The target was a pyridoxamine 5'-phosphate oxidase N-terminal domain-containing protein from Actinomycetes.

Target sequence: MTDDAVAAVIRASYVLLTTFKRDGSAVATPVWAVGDEAGLLIWTPRDTGKVKRIRRSGRVTVAPCTMRGRPTGAAVDAIAKILDTSGTLRVQEAMGRKYGWVGRTLLTLAVRRAGQDAVTGIRVDFVR

Starting antibody Fv, numbered sequentially along each chain: VH: EVQLVQSGAEVKKPGASVKVSCKASGYTFTNSYMYWVRQAPGQGLEWIGEINPKDGDTNFNEKFKSRATLTVDTSTSTAYLELSSLRSEDTAVYYCARGHFIDYWGQGTLVTVSS VL: DIQMTQSPSSLSASVGDRVTITCKASQNIEYFLAWFQQKPGKAPKGLIRSASSLLSGVPSRFSGSGSGTDFTLTISSLQPEDFATYYCQQEKSQPWTFGQGTKVEIK

Folding the sequences together gives this model.
Amino acid sequence: MTDDAVAAVIRASYVLLTTFKRDGSAVATPVWAVGDEAGLLIWTPRDTGKVKRIRRSGRVTVAPCTMRGRPTGAAVDAIAKILDTSGTLRVQEAMGRKYGWVGRTLLTLAVRRAGQDAVTGIRVDFVR
Amino acid sequence: EVQLVQSGAEVKKPGASVKVSCKASGYTFTNSYMYWVRQAPGQGLEWIGEINPKDGDTNFNEKFKSRATLTVDTSTSTAYLELSSLRSEDTAVYYCARGHFIDYWGQGTLVTVSS
Amino acid sequence: DIQMTQSPSSLSASVGDRVTITCKASQNIEYFLAWFQQKPGKAPKGLIRSASSLLSGVPSRFSGSGSGTDFTLTISSLQPEDFATYYCQQEKSQPWTFGQGTKVEIK
Repeated sequence: MTDDAVAAVIRASYVLLTTFKRDGSAVATPVWAVGDEAGLLIWTPRDTGKVKRIRRSGRVTVAPCTMRGRPTGAAVDAIAKILDTSGTLRVQEAMGRKYGWVGRTLLTLAVRRAGQDAVTGIRVDFVR
Repeated sequence: EVQLVQSGAEVKKPGASVKVSCKASGYTFTNSYMYWVRQAPGQGLEWIGEINPKDGDTNFNEKFKSRATLTVDTSTSTAYLELSSLRSEDTAVYYCARGHFIDYWGQGTLVTVSS
Repeated sequence: DIQMTQSPSSLSASVGDRVTITCKASQNIEYFLAWFQQKPGKAPKGLIRSASSLLSGVPSRFSGSGSGTDFTLTISSLQPEDFATYYCQQEKSQPWTFGQGTKVEIK
């Protein structure tokens, strides 16, 4: 059963998000994440390889990890989807709820500096 | 409970084709890749390919790409592996499995290729 | 293709022994390594993913370590039900390749 692995991912602050190049090779990136009732929400810069790969194929794995990307739990297979602006704002709201005023301040500063269009939310759904 | 139930054993002559089925239940069929692996008698495991049931997209081990065809029928939640131009070296147990963490496997289908 | 080489090919051990199996990748696969157990006549069963993370329901006597190219599966106290063949598999790059297997026999 993968329920414990899913729970660990949902609780994690950092998740190692693995996306796949067209040639099938894996690219792992630590990302900031927050659990949702049915899945996982990720907040990340829009103009990155991980976002391009997810737009082509939603096939991903996620594992809890340290800030530097060392896995601390089992990878779980999942499907990822790039969110539109309203979805991205909901992710930012969820991140603010989990991480309090410090998290909200960091999100606000990042958006002020880069612009709202420079970031995107990603929704990750686990196989049920 | 997730279950993957495969078709029965096959005996084939060299040059023939075989089609193995894998019927899935206990989960949403289109939400997970289906994996195909094989194991020759007394040998290790070899990945053949995978298919995304949602859109039919496939990836193959290059060794099999010219002879293997993966398909799905979403109305019956069934995946198929067809392997053509069979040789005696293709004698093996063929498994379907769900996803990368291969802990939901079919029971295996023995395919024997002999003259 | 990434070649996975296991050592030893087979071993015999007594109940209660500590058993160590190694797996070497032909190139850096980071933490993209899984371990499987297969008993005769059965499909393989996953034990460990991400090199060291136990899958649900796997006894705690199993552990995995390593990263990069050198990986180890350890059974801390061998039990009669651990008689099986063990495989490593890399998840770094297609084709997904397996080690040749290590047969563990109980004396």

All structures and binding outcomes here were computed, and none was measured.

## Design 1: heavy 100, light 49 and 94

The starting antibody, the first template, received heavy His100→Trp, light Arg49→His and light Gln94→His. Heavy His100, in CDR-H3, had hydrogen-bonded to the target's Arg59. Light Arg49, a framework residue, had bonded to the target's Ala75 backbone and formed a salt bridge with Asp77, while light Gln94 lay against Gly24.

For this variant, the interface was predicted to bind far worse, and no reliable pose emerged. Histidine is shorter than arginine and mostly uncharged, so losing the salt bridge was one plausible cause.

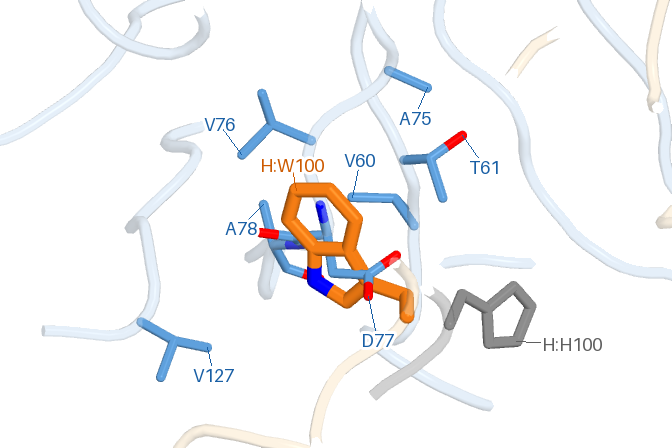
Heavy His100→Trp overlaid on the template's pose near target Thr61 and Asp77, with the old side chain gray, the new one orange and target residues blue. Each close-up shows one of several predicted models, with close polar atoms joined by dashes; some don't hold up in repeat predictions, and the text doesn't count them.

## Design 2: heavy 31 and 33

Heavy Asn31→Ser and Tyr33→Trp altered CDR-H1. Asn31 had grazed the target's Ile79 and Val127, and Tyr33 had rested against Arg59.

As a result of the pair, predicted affinity increased, and this design became the template. Both positions kept their partners, and light Ser50 gained contact with the target's Pro71. Tryptophan's broader ring may have covered the arginine better, although neither substitution was tested alone.

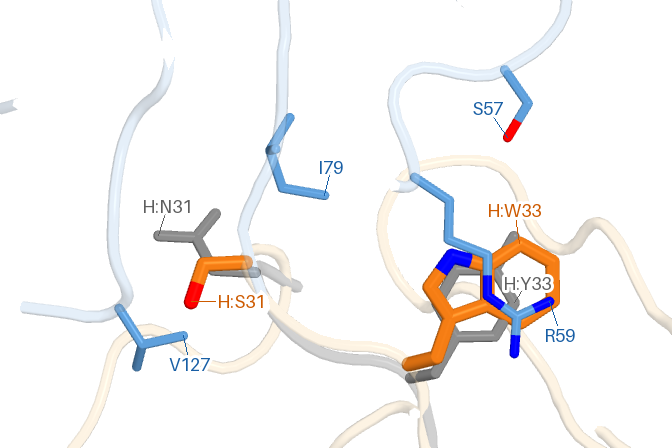
Heavy Tyr33→Trp and Asn31→Ser with target Arg59, Ile79 and Val127.

## Design 3: heavy 100 and light 93

The substitutions were heavy His100→Phe and light Ser93→Gly. His100 had bonded to the target's Arg59 and, through its backbone, to Asp77. Ser93, in CDR-L3, had touched the target's Ser25.

With these changes, the binder was predicted to grip the target better, and both were carried forward. Phe100 gave up the bond to Arg59 but settled against the target's Phe20 and Thr61, while Gly93 only brushed Gly24 and Ser25. A nonpolar ring probably suited this patch of strands better than histidine.

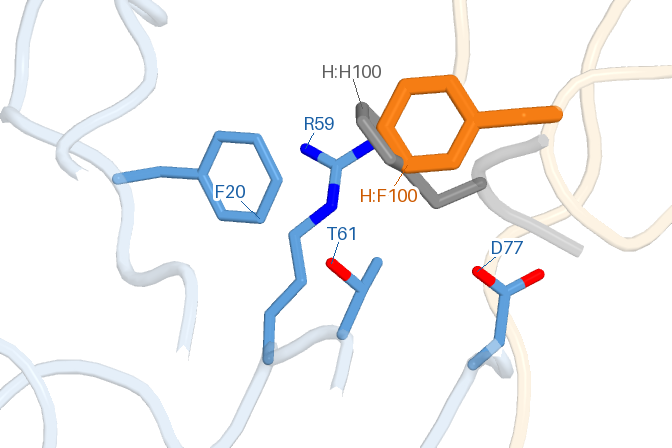
Heavy His100→Phe with target Phe20, Arg59, Thr61 and Asp77.

## Design 4: heavy 101, light 32 and 53

This design combined heavy Phe101→Gly, light Phe32→Leu and light Ser53→Tyr. Phe101 had made no lasting target contact, and Phe32 had leaned on the target's Thr18, Ala26 and Ala28. Ser53, in CDR-L2, had touched the target's Gly73 and Ala74 and bonded to their backbone.

With the template as the baseline, the trio raised predicted affinity and was kept. Tyr53 stretched along the target's loop from Pro71 to Ala74 and bonded to the Pro71 backbone. That wider coverage may have outweighed the sparser contacts of Leu32, while Gly101 still had no steady partner.

Elsewhere, heavy Arg98 reached the target's Val127 and light Gln94 gained a backbone bond with Gly24, but heavy Tyr35 lost a bond to Arg59.

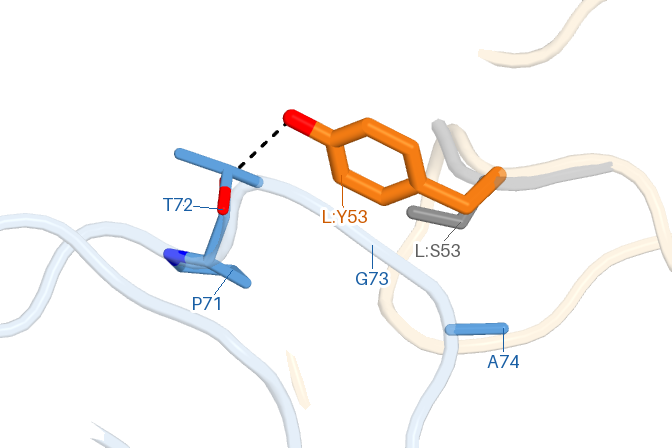
Light Ser53→Tyr with target Pro71, Thr72, Gly73 and Ala74.

## Design 5: heavy 33 and light 31

Heavy Trp33→Tyr accompanied light Tyr31→Phe. The old rings had rested on the target's Arg59 and Pro71, respectively.

The short version was likely much worse binding, so the template stayed. Neither new residue held a steady target contact. Heavy Tyr33 had reached Arg59 in the starting antibody, so its effect may have depended on the intervening changes or on the missing hydroxyl at light 31.

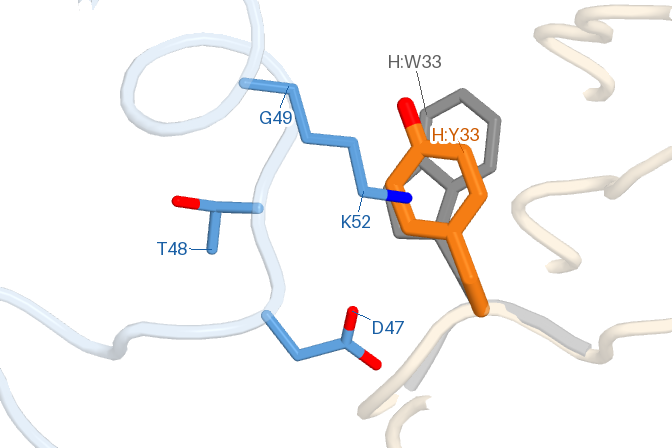
Heavy Trp33→Tyr, with the template overlaid on the new pose, near target Asp47, Thr48, Gly49 and Lys52.

## Design 6: light 53 and 91

Light Tyr53→Ser was paired with light Glu91→Gln. Tyr53 had covered the target's Pro71 to Ala74, and Glu91 had skimmed Phe20 and Ala26.

Introducing the pair was predicted to lower binding, and it was dropped. Ser53 returned to the target's Gly73 and Ala74, Gln91 only grazed Ala26, and light Gln94 lost its backbone bond with Gly24. Reduced coverage of the loop was a likely contributor.

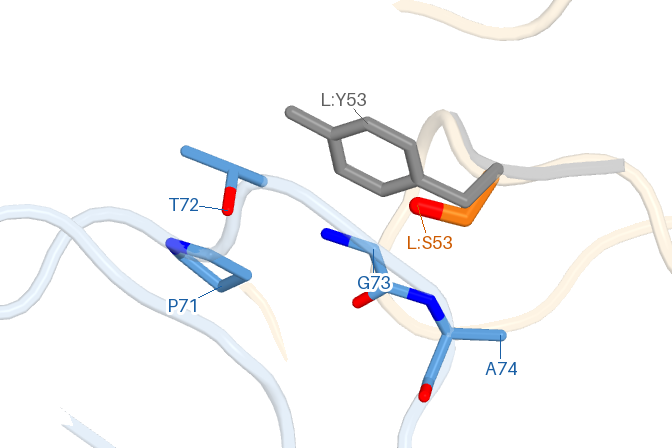
Light Tyr53→Ser beside the target loop from Pro71 to Ala74.

## Design 7: heavy 100 and light 50

Heavy Phe100→Tyr came with light Ser50→Ala. In the template, Phe100 sat against the target's Phe20, Arg59 and Thr61, with a backbone bond to Asp77. Ser50 touched the target's Pro71 and bonded to the Ala75 backbone.

For this variant, the modelled interface bound far worse and had no dependable pose, so it was discarded. The added hydroxyl may have fitted poorly at heavy 100, and alanine lacked serine's hydrogen-bonding group.

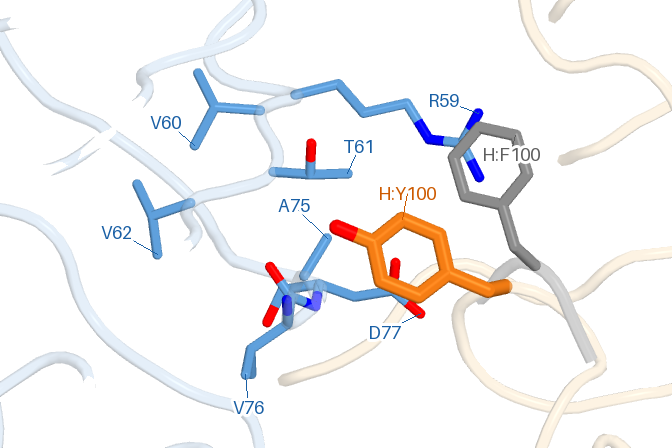
Heavy Phe100→Tyr overlaid on the template's pose near target Arg59, Thr61 and Asp77.

## Design 8: light 49 and 56

The substitutions were light Arg49→Asn and Ser56→Ile. Arg49 had engaged the target's Ala75 and Asp77, and Ser56 had touched Met1.

As a result, predicted affinity decreased sharply, and the template was retained. The variant could not be placed with confidence. Short, neutral asparagine could not have supplied the salt bridge, which may explain the decline.

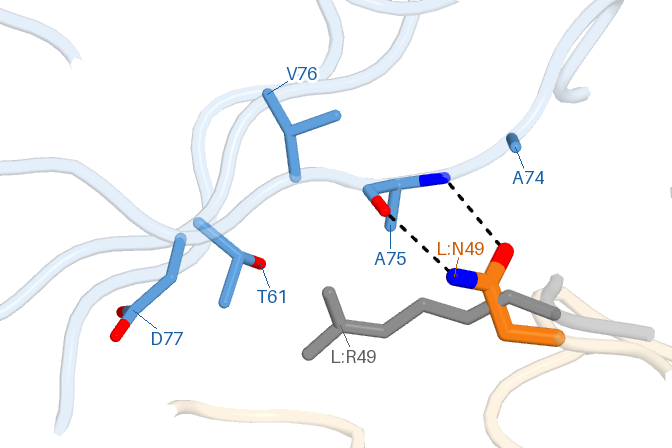
Light Arg49→Asn with target Ala75, Val76 and Asp77.

## Design 9: heavy 27 and 102, light 32

Heavy Tyr27→Ile, heavy Ile102→Glu and light Leu32→Trp were made together. Tyr27 had rested on the target's Val127, Ile102 had brushed Ala75 and Asp77, and Leu32 had grazed Thr18 and Ala26.

With all three, the binder was expected to grip the target far worse, and none was kept. Its pose was uncertain, but repulsion between heavy Glu102 and the target's Asp77, or crowding by tryptophan, could have contributed.

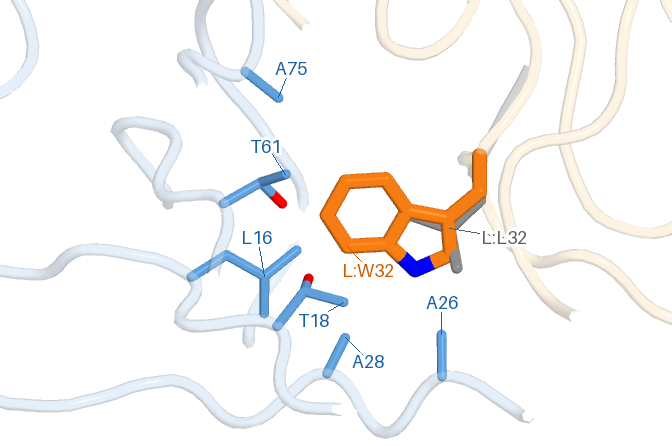
Light Leu32→Trp overlaid on the template's pose near target Thr18, Ala26 and Ala28.

## Design 10: heavy 31 and light 53

Heavy Ser31→Asn and light Tyr53→Ser restored two starting residues. Ser31 had lightly touched the target's Ile79, Val127 and Arg128, while Tyr53 had spanned Pro71 to Ala74.

Against the template, the pair greatly lowered predicted affinity and was set aside. Asn31 still grazed the target's Ile79 and Val127, and Ser53 again reached only Gly73 and Ala74. This supported tyrosine at light 53, though the contacts did not explain why the drop exceeded that of design 6.

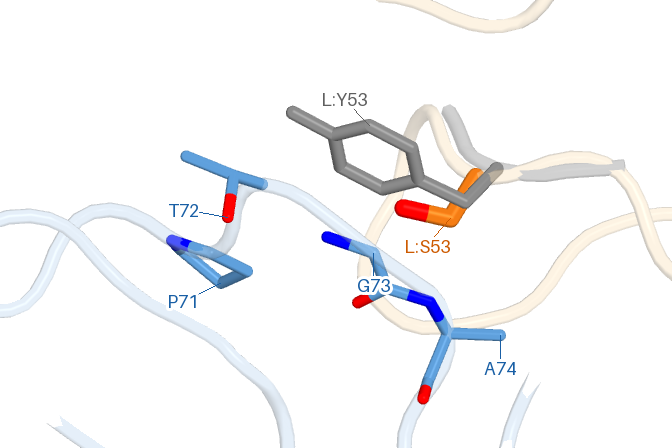
Light Tyr53→Ser with target Pro71, Thr72, Gly73 and Ala74.

## Design 11: heavy 33, light 53 and 93

This design carried heavy Trp33→Ile, light Tyr53→Thr and light Gly93→Ser. The two rings had covered the target's Arg59 and its Pro71 loop, respectively, while Gly93 had skimmed Gly24 and Ser25.

In short, much worse binding was likely, and the template stood. No trustworthy pose was found, perhaps because two broad aromatic contacts had been removed at once.

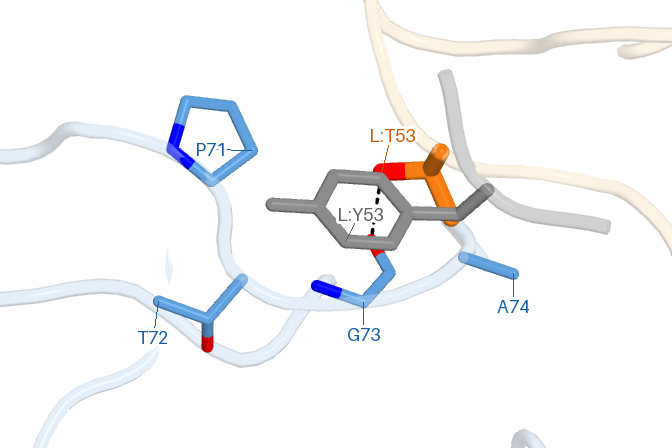
Light Tyr53→Thr beside target Pro71 to Ala74.

## Design 12: heavy 100 and light 50

Heavy Phe100→Asp was combined with light Ser50→Tyr. Phe100 had contacted the target's Phe20, Arg59, Thr61 and Asp77, and Ser50 had met Pro71 and Ala75.

Introducing these was predicted to lower binding steeply, and neither was retained. The pose was unresolved. Aspartate would have put a charge on a partly nonpolar patch near the target's Asp77, and tyrosine may have been too large for serine's place.

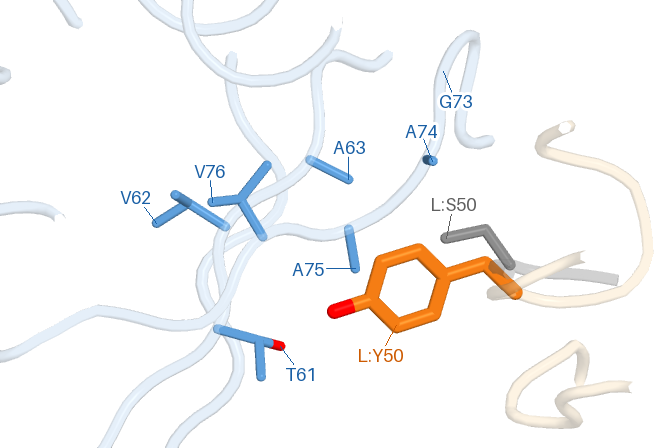
Light Ser50→Tyr overlaid on the template's pose near target Ala63, Ala74 and Ala75.

## Design 13: light 53, 92 and 94

The light chain received Tyr53→Thr, Lys92→Tyr and Gln94→Thr. Tyr53 had lain along the target's Pro71 loop, while Lys92 and Gln94 had made backbone-to-backbone bonds with Ala26 and Gly24, respectively.

For this variant, the interface was computed to bind far worse, with no credible pose, and it was abandoned. Besides the loss of the ring at light 53, the new side chains may have disturbed the CDR-L3 shape needed for backbone pairing.

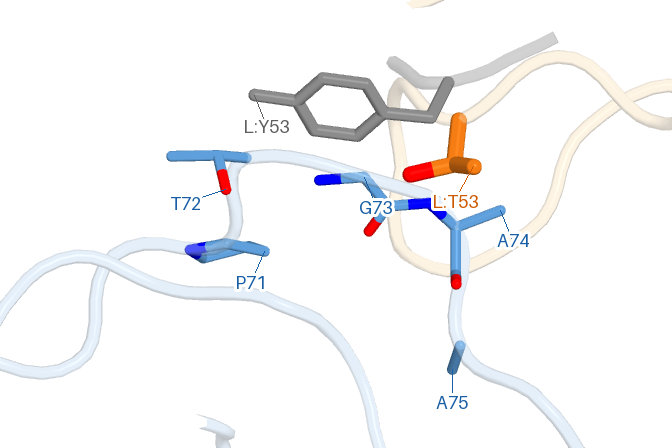
Light Tyr53→Thr overlaid on the template's pose near target Pro71 to Ala75.

## Design 14: light 56 and 91

Light Ser56→Asp joined light Glu91→Trp. Ser56 had rested against the target's Met1, and Glu91 had only brushed Phe20 and Ala26.

As a result of the pair, expected affinity fell greatly, leaving the template unchanged. Without a reliable pose the cause was unclear, although Glu91's slight contacts did not guarantee room for tryptophan.

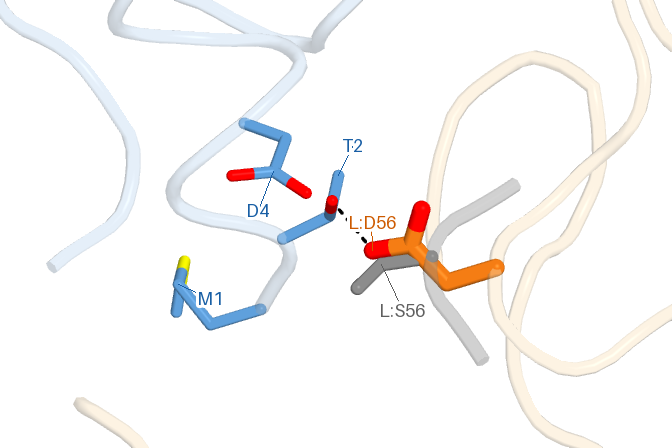
Light Ser56→Asp with target Met1, Thr2 and Asp4.

## Design 15: light 31 and 49

The substitutions were light Tyr31→Ser and Arg49→Glu. Tyr31 had leaned on the target's Pro71, and Arg49 had bonded to Ala75 and paired with Asp77.

With these, the binder was predicted to grip the target far worse, so both were dropped. No convincing pose emerged. Glutamate probably turned attraction to the target's Asp77 into repulsion, while serine offered no ring to cover Pro71.

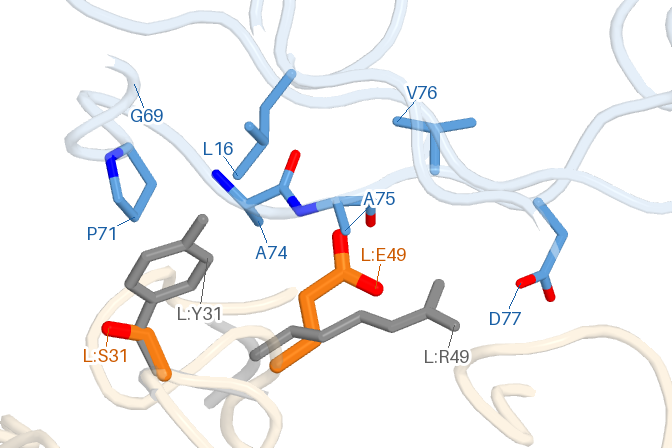
Light Arg49→Glu and Tyr31→Ser overlaid on the template's pose near target Pro71, Ala75 and Asp77.

## Design 16: heavy 27 and light 55

Heavy Tyr27→Glu was made with light Leu55→Trp. Tyr27 had lain against the target's Val127, and Leu55 had grazed Ala74.

Relative to the template, the pair lowered predicted affinity by a wide margin and was not kept. The pose was again uncertain. Glutamate would have been a poor partner for valine, and tryptophan may have crowded CDR-L2.

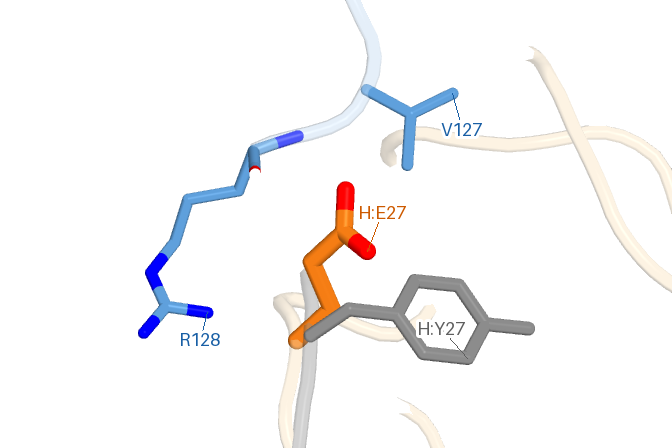
Heavy Tyr27→Glu overlaid on the template's pose near target Val127 and Arg128.

## The resulting antibody

Design 4 was the best overall, with a confidently modelled interface and far better predicted binding than the start. It carried heavy Asn31→Ser, Tyr33→Trp, His100→Phe and Phe101→Gly, and light Phe32→Leu, Ser53→Tyr and Ser93→Gly.

Final sequence: VH: EVQLVQSGAEVKKPGASVKVSCKASGYTFTSSWMYWVRQAPGQGLEWIGEINPKDGDTNFNEKFKSRATLTVDTSTSTAYLELSSLRSEDTAVYYCARGFGIDYWGQGTLVTVSS VL: DIQMTQSPSSLSASVGDRVTITCKASQNIEYLLAWFQQKPGKAPKGLIRSASYLLSGVPSRFSGSGSGTDFTLTISSLQPEDFATYYCQQEKGQPWTFGQGTKVEIK

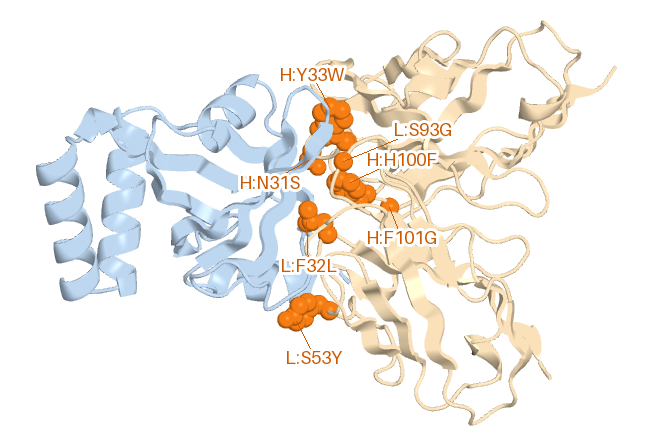
The final complex, with the target pale blue, the binder pale orange and the side chains that differ from the start as orange spheres.

## What the target wanted

Substitutions always came in groups, so the preferences at single positions remained inferences. The predictions favored well-placed aromatic rings: heavy Trp33 on the target's Arg59, heavy Phe100 against Phe20 and Thr61, heavy Tyr27 on Val127, and light Tyr31 and Tyr53 along the Pro71 loop.

They also favored keeping the polar anchors. Light Arg49 supplied a long, positive side chain for the target's Asp77, light Ser50 a small hydrogen-bonding one for Ala75, and light Lys92 and Gln94 backbone bonds to Ala26 and Gly24. Heavy Glu50 paired with the target's Arg59 and light Trp96 met Phe20, though neither was varied.

The predictions disfavored designs that replaced light Arg49, shrank light Tyr53, put acidic residues near the target's Asp77, or placed tryptophan at the lightly contacting light positions 32, 55 and 91.